Nanobody mutations against a Listeria phage protein

The target was a phage protein from Listeria, possibly a single domain of it, and the binder was a 118-residue nanobody.

Target sequence: MDHNSETIRRFREQLKASRLAYRKHVLRIAHMSDNVARVEAQEKLEGMEETNKELQESYLLATIAEEEDILFGMNSNFDDLLLMQLRNKYELSGRQLAQLFGVASDVVYQRIKCVEGGKA

Starting nanobody: QVQLVESGGGLVQAGGSLRLSCVVSGSISGINRMGWYRQAPGKQRELVAAINSIGITKYVDSVKGRFTISKDNAKKTVYLQMNSLKPEDTADYFCNLGYSGGGSVEVWGQGTQVTVSS

Predicted structure:
Amino acid sequence: MDHNSETIRRFREQLKASRLAYRKHVLRIAHMSDNVARVEAQEKLEGMEETNKELQESYLLATIAEEEDILFGMNSNFDDLLLMQLRNKYELSGRQLAQLFGVASDVVYQRIKCVEGGKA
Amino acid sequence: QVQLVESGGGLVQAGGSLRLSCVVSGSISGINRMGWYRQAPGKQRELVAAINSIGITKYVDSVKGRFTISKDNAKKTVYLQMNSLKPEDTADYFCNLGYSGGGSVEVWGQGTQVTVSS
């Protein structure tokens, strides 16, 4: 298994484990009678939810990078057509597209602005 | 201001190995891509290997399975492990960084020469 497949597999397993831990913690909170302990456990639950969102985003972007064979930086396949196709296909934000192509966010926003405004 | 210094190049026989290093001076915060490029005489500079902030690596087809990009954040160093070297790998090798912040400019090092004799 090559490095990228192992990286994607690792994200998938981490996400599964994190989601399971989240569900177990929800059930634990449901059986708590101590108000102070319950408040502390609920704060931990919020942290776990944020971790899940981060892992889900990392898994998504890693999968897209590999599936679409995205090259990074100079001589990347970063062009207007691919950028807009990926934006629409995966409903990605400018920040996510910048992360995917390894470029500054301003570059992505400027390219989108030019494409959408270039029919003046 | 960030500066890059490549090292580890040299003369090696075909089938041999080299490990290139790229030391970063300055902050590595906000780096969303690290890459190695090469340029042979009379040719355009081409990507060899890159790693993004998510940990996905990409390689040009001619080096897949032979070269490995890696990083050591504690040492602020990006490596290129080159195994099973071929004469066509002969080139000047350059390290490059990309930043996620607005207005950022790609940063390049001075290069390190790799010569592979048959």

Numbering is sequential along each chain rather than by an antibody scheme. The site on the target comprised an N-terminal helix (His3 to Phe11), a second helix (Leu61 to Glu66), the following loop around Phe72 and Met74, and a stretch from Ala98 to Val107. The nanobody's CDR2 initially lay against the first two helices and Phe72, while CDR1 reached target Gly102 and Val103.

All structures and effects were computed, with each outcome coming from a comparison of predicted interfaces rather than from measurement. Each mutant was built on and compared with the baseline, the best design up to that point. Mutations always refer to the nanobody.

1. The predicted effect of Thr57Ile was much stronger binding. This CDR2 threonine had rested on target His3 and bonded to target Asn4 through both backbone and side chain. Isoleucine lost the side-chain hydrogen bond but kept the rest, and new bonds appeared from binder Tyr37 to target Gly73 and binder Ser100 to target Ser105. A greasier side chain may have seated CDR2 better, though the local contacts did not explain so large a gain. This mutant became the baseline.

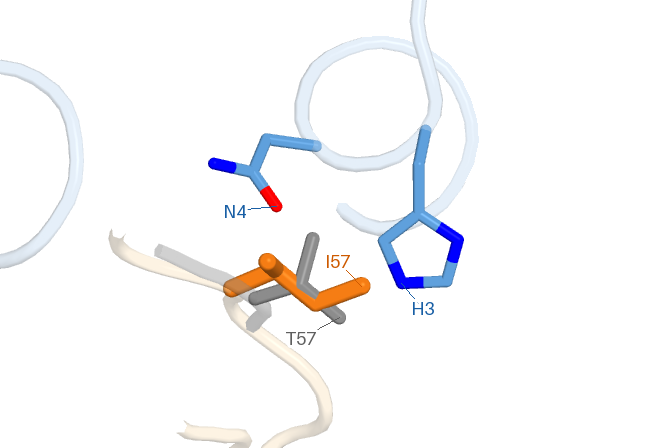
Thr57Ile beside target His3 and Asn4, with the old side chain in gray, the new one in orange and target residues in blue. Each close-up shows one of several predicted models, with close polar atoms joined by dashes; the text follows the consensus of the predictions, so the two can differ.

2. For Ala50Tyr/Lys58Tyr/Val105Tyr, the model expected binding to fall sharply. It could not place the mutant reliably, so the new contacts were unknown. In CDR2, Ala50 had sat against target Phe72, and Lys58 had bonded to the backbone of target Ala65 while lying on Ile70 and Phe72. CDR3 Val105 had only grazed target Asn75. Three added rings may have overfilled the interface.

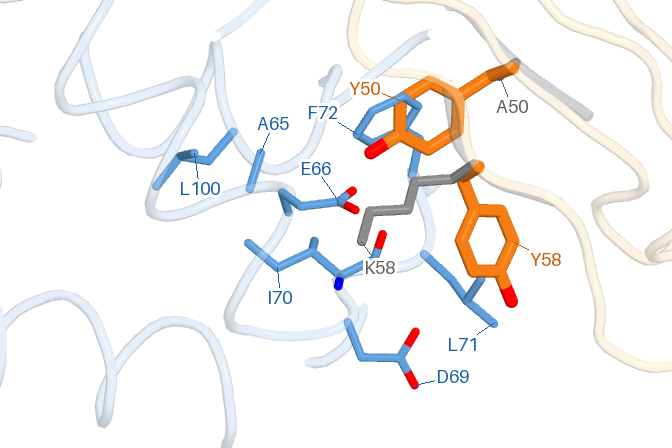
Lys58Tyr and Ala50Tyr, laid onto the baseline pose, near target Ala65, Ile70 and Phe72.

3. Next came Gly55Met/Glu106Leu, which was predicted to hurt binding badly. Methionine kept the CDR2 backbone bond to target His3 but added no packing. In CDR3, Glu106 had lain against target Met74 and Asn75 and bonded to the Asn75 backbone, whereas leucine, with no polar tip, made no lasting contact. Binder Arg33 and Tyr37 also lost their bonds to target Gly73. Either mutation could have been responsible.

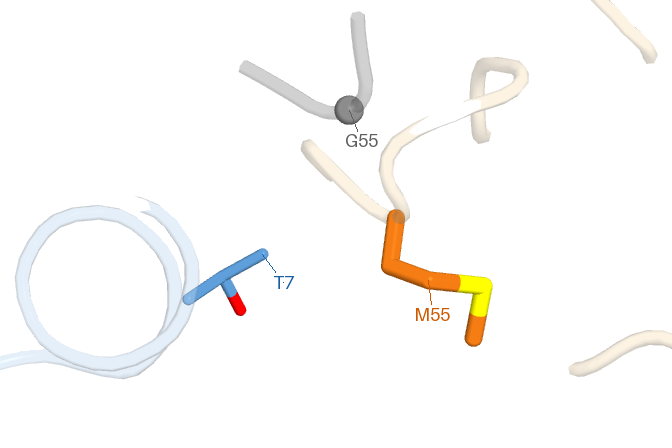
Gly55Met beside target Thr7.

4. Arg33Phe/Ile56Phe/Tyr59Asp amounted to a large loss in predicted binding, and no dependable pose emerged. CDR1 Arg33 had bonded to the backbones of target Gly73 and Gly102, which a phenylalanine side chain cannot do. CDR2 Ile56 had nestled among target Asn4, Thr7, Ile8, Ala62 and Ala65, where a rigid ring may fit poorly. Tyr59 had only brushed target Leu71.

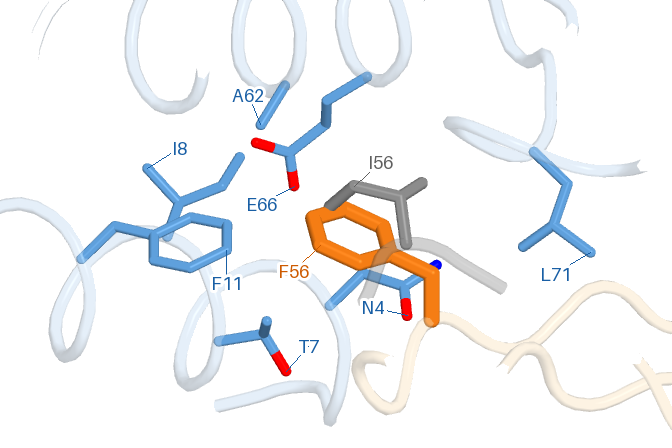
Ile56Phe among target Asn4, Thr7, Ile8 and Ala62.

5. The Ser53Asn/Ile57Thr mutant showed greatly reduced binding in the model. CDR2 position 53 scarcely reached target Gln99 with either side chain. Threonine restored the extra hydrogen bond to target Asn4, while binder Tyr37 lost its bond to target Gly73 and binder Glu106 its packing on target Asn75. The result agreed with mutant 1, although Asn53 may have contributed.

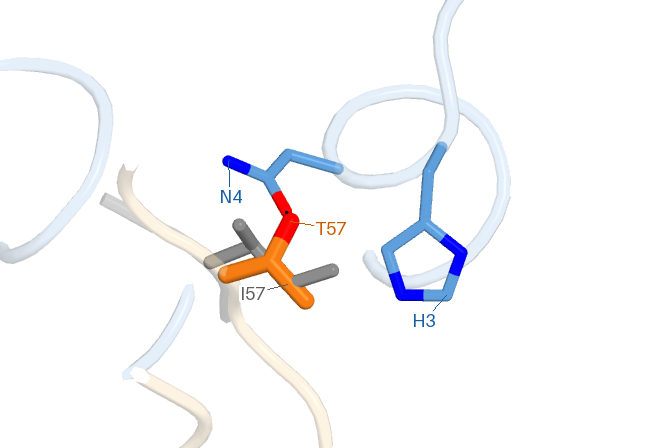
Ile57Thr beside target His3 and Asn4.

6. In Arg33Gly/Tyr59Asp/Tyr99Ser, the modelled association was weaker than in the baseline. Glycine gave up the arginine's packing on target Phe72 and Gly102 and both its hydrogen bonds, and neighboring binder Asn32 lost its hold on target Gly102 and Val103. Asp59 made no steady contact, and CDR3 Ser99, like the tyrosine, only skimmed the target around Val103. Nothing appeared to replace what CDR1 had lost.

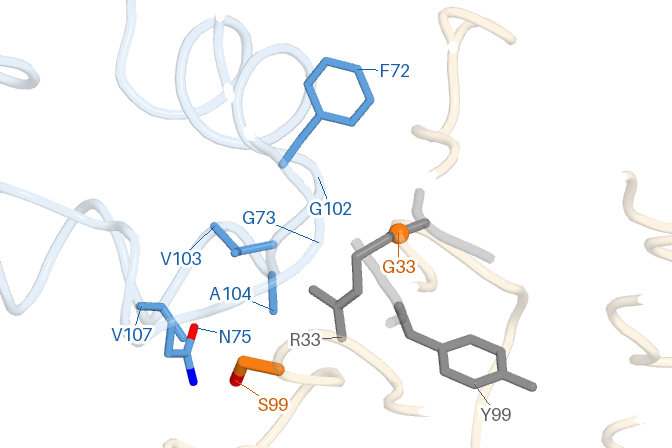
Arg33Gly and Tyr99Ser near target Phe72, Gly73, Gly102 and Val103.

7. The predicted effect of Asn52Leu/Gly98Ala was stronger binding. CDR2 Asn52 had packed against target Phe72, whereas leucine lightly touched target Ala65, Gln99, Leu100 and Gly102. CDR3 Ala98 just reached target Gly102 and Val103, where glycine had made no steady contact. Binder Asn32 gained packing on target Gln99, though both bonds to target Gly73 disappeared. Extra nonpolar surface may have suited this fairly hydrophobic patch, but the contacts offered only a weak explanation. Both mutations were carried forward.

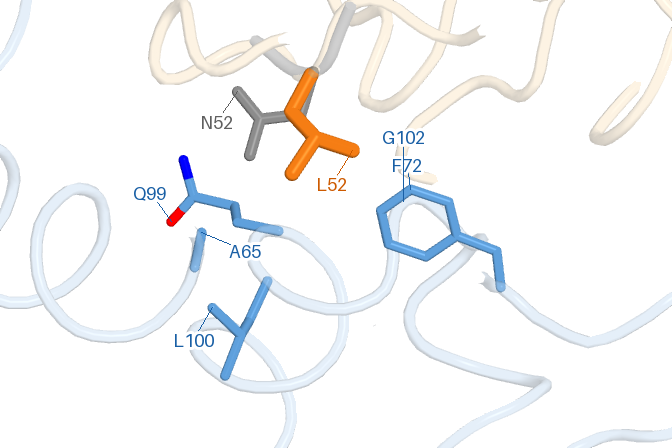
Asn52Leu among target Ala65, Phe72, Gln99, Leu100 and Gly102.

8. For Arg33Thr/Gly55Gln, the model expected a steep fall in binding. The nanobody docked differently, and the short threonine lost the arginine's hold on target Gly102. Gln55 traded the backbone bond with target His3 for hydrogen bonds to target Arg10 and Gln14 and packing on Phe11. These contacts belonged to another pose and apparently did not make up for leaving the old one.

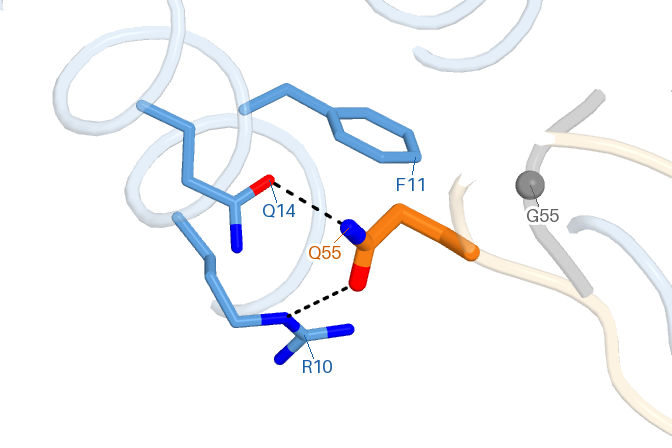
Gly55Gln near target Arg10, Phe11 and Gln14, with the old binder laid onto the new pose.

9. Asn32Ile/Arg33Leu/Ile57Glu followed, and was predicted to hurt binding. In CDR1, Ile32 packed on target Gly102 and Val103, and Leu33 on target Phe72 and Gly102, but the hydrogen bonds to the Val103 and Gly102 backbones were gone. Glu57 kept the isoleucine's contacts with target His3 and Asn4. Covering backbone polar groups without bonding to them was one plausible cost.

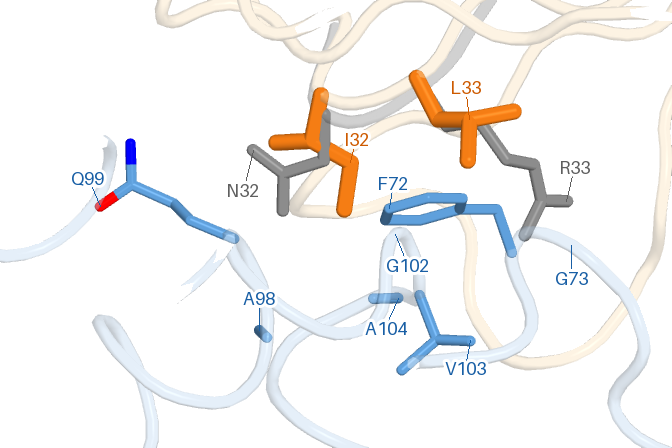
Asn32Ile and Arg33Leu near target Phe72, Gly102 and Val103.

10. Arg33Gly/Ile57Thr made no real difference to predicted binding, and the baseline stayed. Glycine lost the bond to target Gly102, while threonine regained its bond to target Asn4. The pose shifted, bringing framework Tyr37 onto target Met74 and framework Leu47 onto target Gly73. Removing the long arginine may have let the framework approach, offsetting any cost of threonine, or isoleucine may have mattered less in this background.

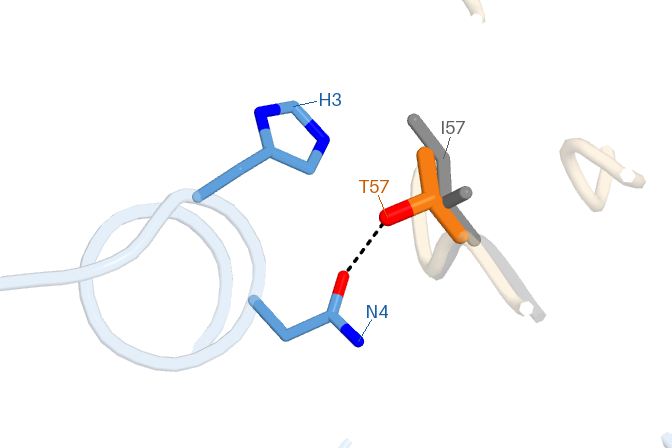
Ile57Thr beside target His3 and Asn4.

11. The Gly55Gln mutant showed far poorer binding in the model. The pose changed, the backbone bond to target His3 vanished, and glutamine merely grazed target Phe11. As a lone mutation, it showed that this substitution could have accounted for the loss in mutant 8. The CDR2 turn probably needed glycine's small size or unusual backbone freedom.

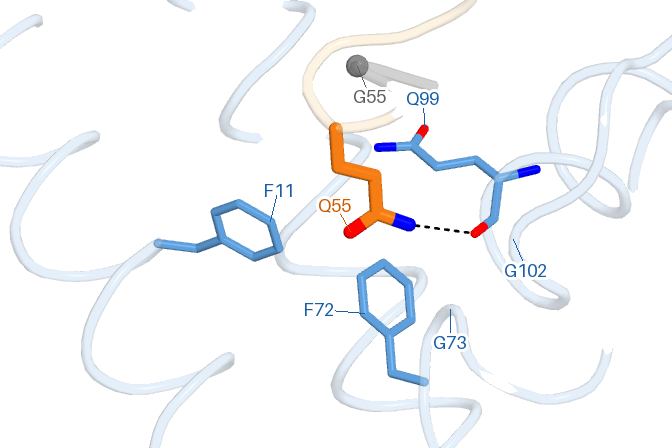
Gly55Gln near target Phe11, with the old binder laid onto the new pose.

12. In Asn32Phe/Lys58Val/Ala98Phe, the modelled association was much weaker than in the baseline, and the docking was too uncertain to read. Binder Asn32 had bonded to the backbone of target Val103, and Lys58 to those of target Ala65 and Glu68. Neither replacement side chain could form such bonds. Phenylalanines at binder positions 32 and 98 may also have competed for room around target Gly102.

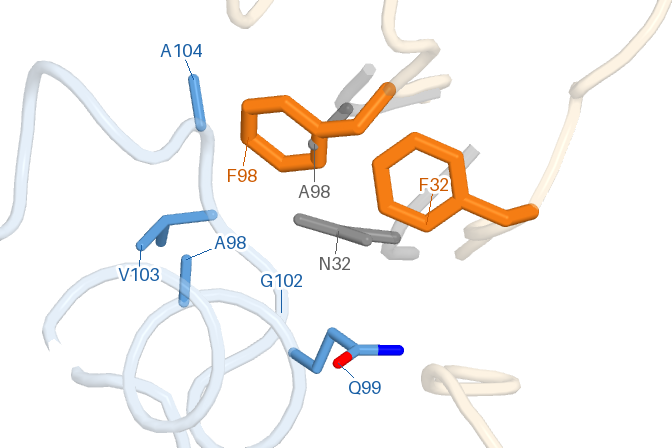
Asn32Phe and Ala98Phe, laid onto the baseline pose, near target Gln99, Gly102 and Val103.

13. The predicted effect of Gly55Tyr/Ile56Tyr/Ile57Asn was much weaker binding. The model settled on no convincing pose. The three original CDR2 residues had supplied backbone bonds to target His3 and Asn4, and Ile56 had packed between the two target helices. Two tyrosines were probably too bulky here, though the mutations could not be separated.

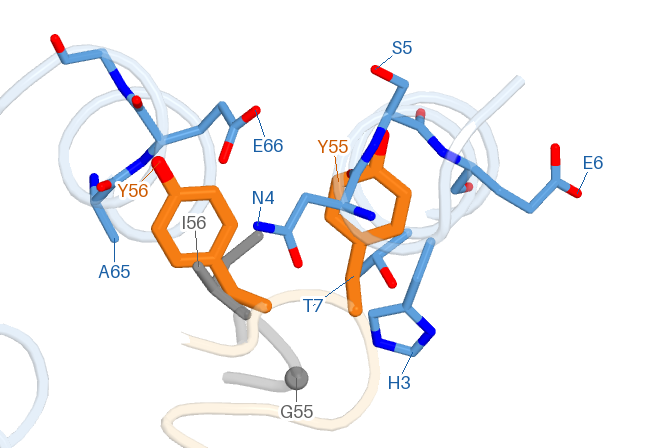
Ile56Tyr and Gly55Tyr, laid onto the baseline pose, near target His3, Asn4, Thr7 and Ala65.

14. For Leu52Asn/Ile56Phe, the model expected binding to drop a long way. Asn52 returned to target Phe72, and Phe56 touched all the isoleucine's partners plus target Glu66. Binder Lys58 gained a salt bridge with target Asp69 but lost its bond to the target Ala65 backbone. The added contacts brought no net benefit, perhaps because the ring fitted the groove less well or because Leu52 was missed.

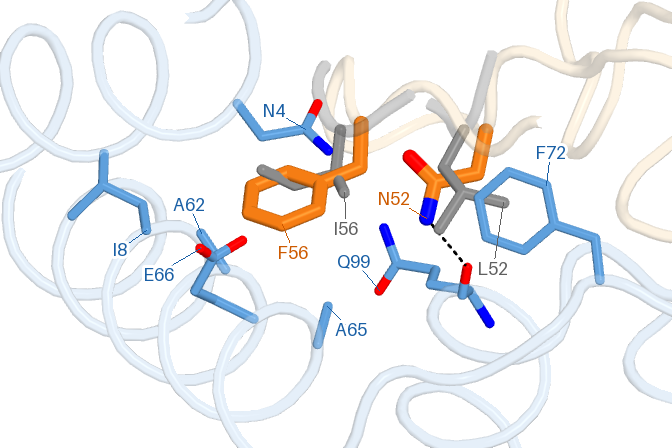
Ile56Phe and Leu52Asn near target Ile8, Ala62, Ala65, Glu66 and Phe72.

15. Then came Arg33Gly/Tyr99Asn/Gly103Lys, which was predicted to help binding. The pose shifted, and CDR3 position 99, previously marginal, became a hub. Asn99 bonded to the backbones of target Leu71, Phe101 and Gly102 and packed on Phe72 and Val103. CDR3 Lys103 reached target Val107, where glycine had offered nothing, and framework Tyr37 settled on target Gly73 and Met74. Gly33 lost the arginine's bond to target Gly102 but may have cleared room for Asn99, whose amide can both donate and accept hydrogen bonds. All three mutations entered the baseline together.

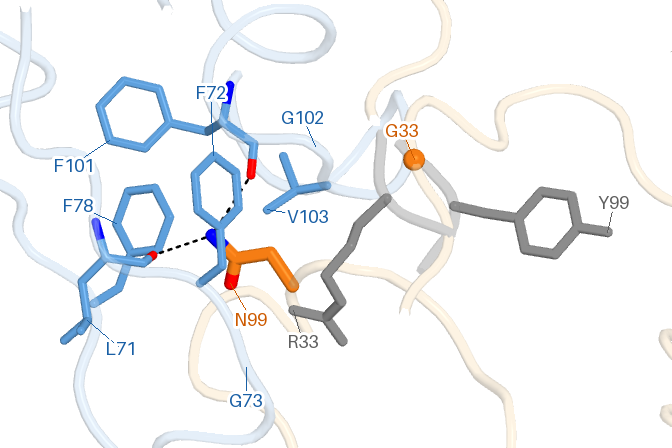
Tyr99Asn and Arg33Gly near target Leu71, Phe72, Phe101 and Gly102, with the old binder laid onto the new pose.

16. Asn99Arg/Ser100Asp amounted to a loss in predicted binding. The pose moved, and Arg99 only brushed target Ala104 in place of the asparagine's network. Binder Ser100 had bonded to the backbones of target Gly73 and Asn75 and rested on Met74, whereas aspartate bonded to target Ser105. Framework packing on target Gly73 was also lost. The larger, charged pair probably could not sit as closely between the target's loops.

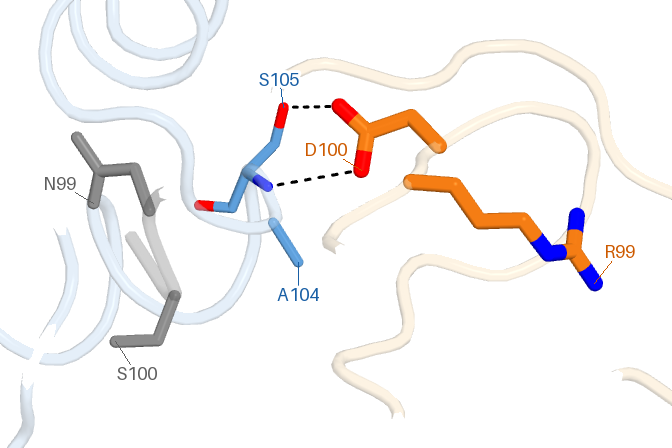
Asn99Arg and Ser100Asp near target Ala104 and Ser105, with the old binder laid onto the new pose.

17. The Gly30Asn/Ala50Asp/Ser53Asn mutant showed greatly reduced binding in the model. CDR1 Gly30 had formed a backbone bond with target Ser105, but in the shifted pose asparagine only grazed target Ala104. Asp50 and Asn53 lost the light contacts their predecessors had made with target Phe72 and Gln99, respectively. The missing bond and a charge introduced near the hydrophobic Phe72 were both plausible causes.

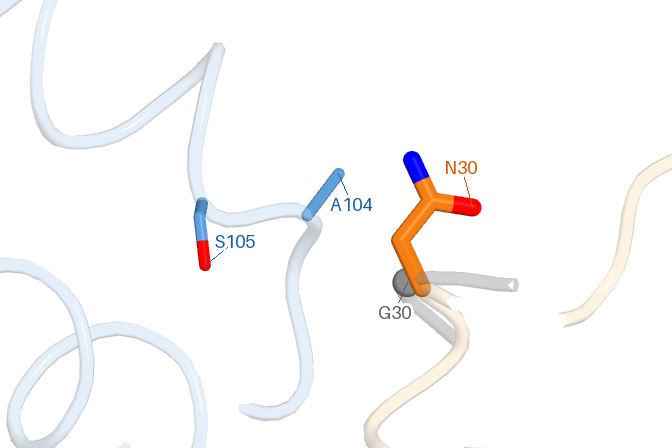
Gly30Asn near target Ala104 and Ser105.

18. In Ser53Pro/Gly55Pro/Ile56Val, the modelled association was far weaker than in the baseline, with no trustworthy pose. Ser53 had hardly touched the target, but two prolines probably distorted the CDR2 turn that held Gly55 against target His3. Valine also offered less side chain to fill the space among target Asn4, Ile8, Ala62 and Ala65.

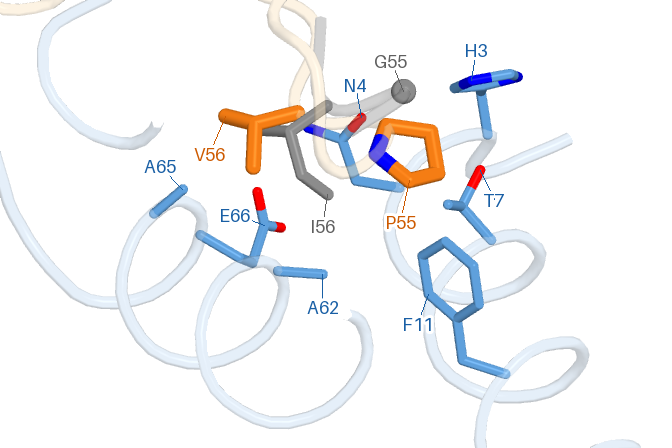
Ile56Val and Gly55Pro, laid onto the baseline pose, near target His3, Asn4, Ala62 and Ala65.

The best design overall was mutant 15, carrying Arg33Gly/Asn52Leu/Thr57Ile/Gly98Ala/Tyr99Asn/Gly103Lys relative to the start. Its interface was modelled with confidence, and its predicted binding was far better than the starting nanobody's.

Final nanobody: QVQLVESGGGLVQAGGSLRLSCVVSGSISGINGMGWYRQAPGKQRELVAAILSIGIIKYVDSVKGRFTISKDNAKKTVYLQMNSLKPEDTADYFCNLANSGGKSVEVWGQGTQVTVSS

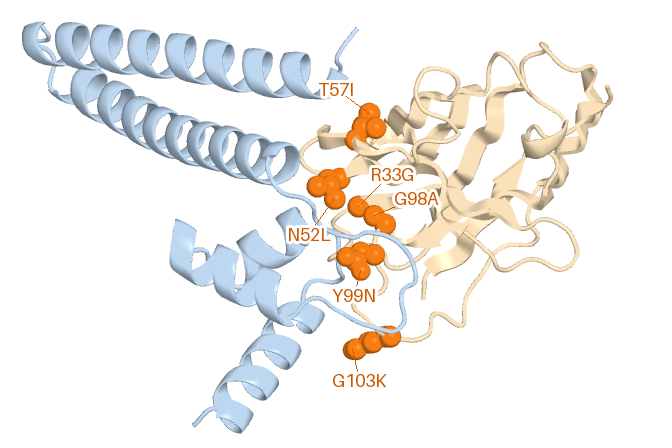
The final complex, with the target in pale blue, the binder in pale orange and the side chains that differ from the start as orange spheres.

Against the target's helices, the predictions favored a compact CDR2, with Gly55 bonding to target His3 and Ile56 filling the groove by target Ile8, Ala62 and Ala65. Isoleucine helped at position 57, at least in the starting background. Binder Leu52 and Lys58 covered target Phe72, with the lysine also bonding to the target Ala65 backbone.

Along the target's loops, the predictions favored small residues able to pair with exposed backbone: Gly30 and Asn32 in CDR1, and Ala98, Asn99 and Ser100 in CDR3. Glycine at position 33 did best in the company of Asn99 and Lys103. Nonpolar surfaces, including binder Tyr37, Leu47, Val105 and Trp108, enclosed the target's Phe72 to Met74 segment.

The clearest thing to avoid was replacing Gly55. Aromatic rings at binder position 56, hydrophobic replacements for Asn32 or Lys58, charges at 50, 99 and 100, and prolines in CDR2 also accompanied predicted losses, though always alongside other mutations.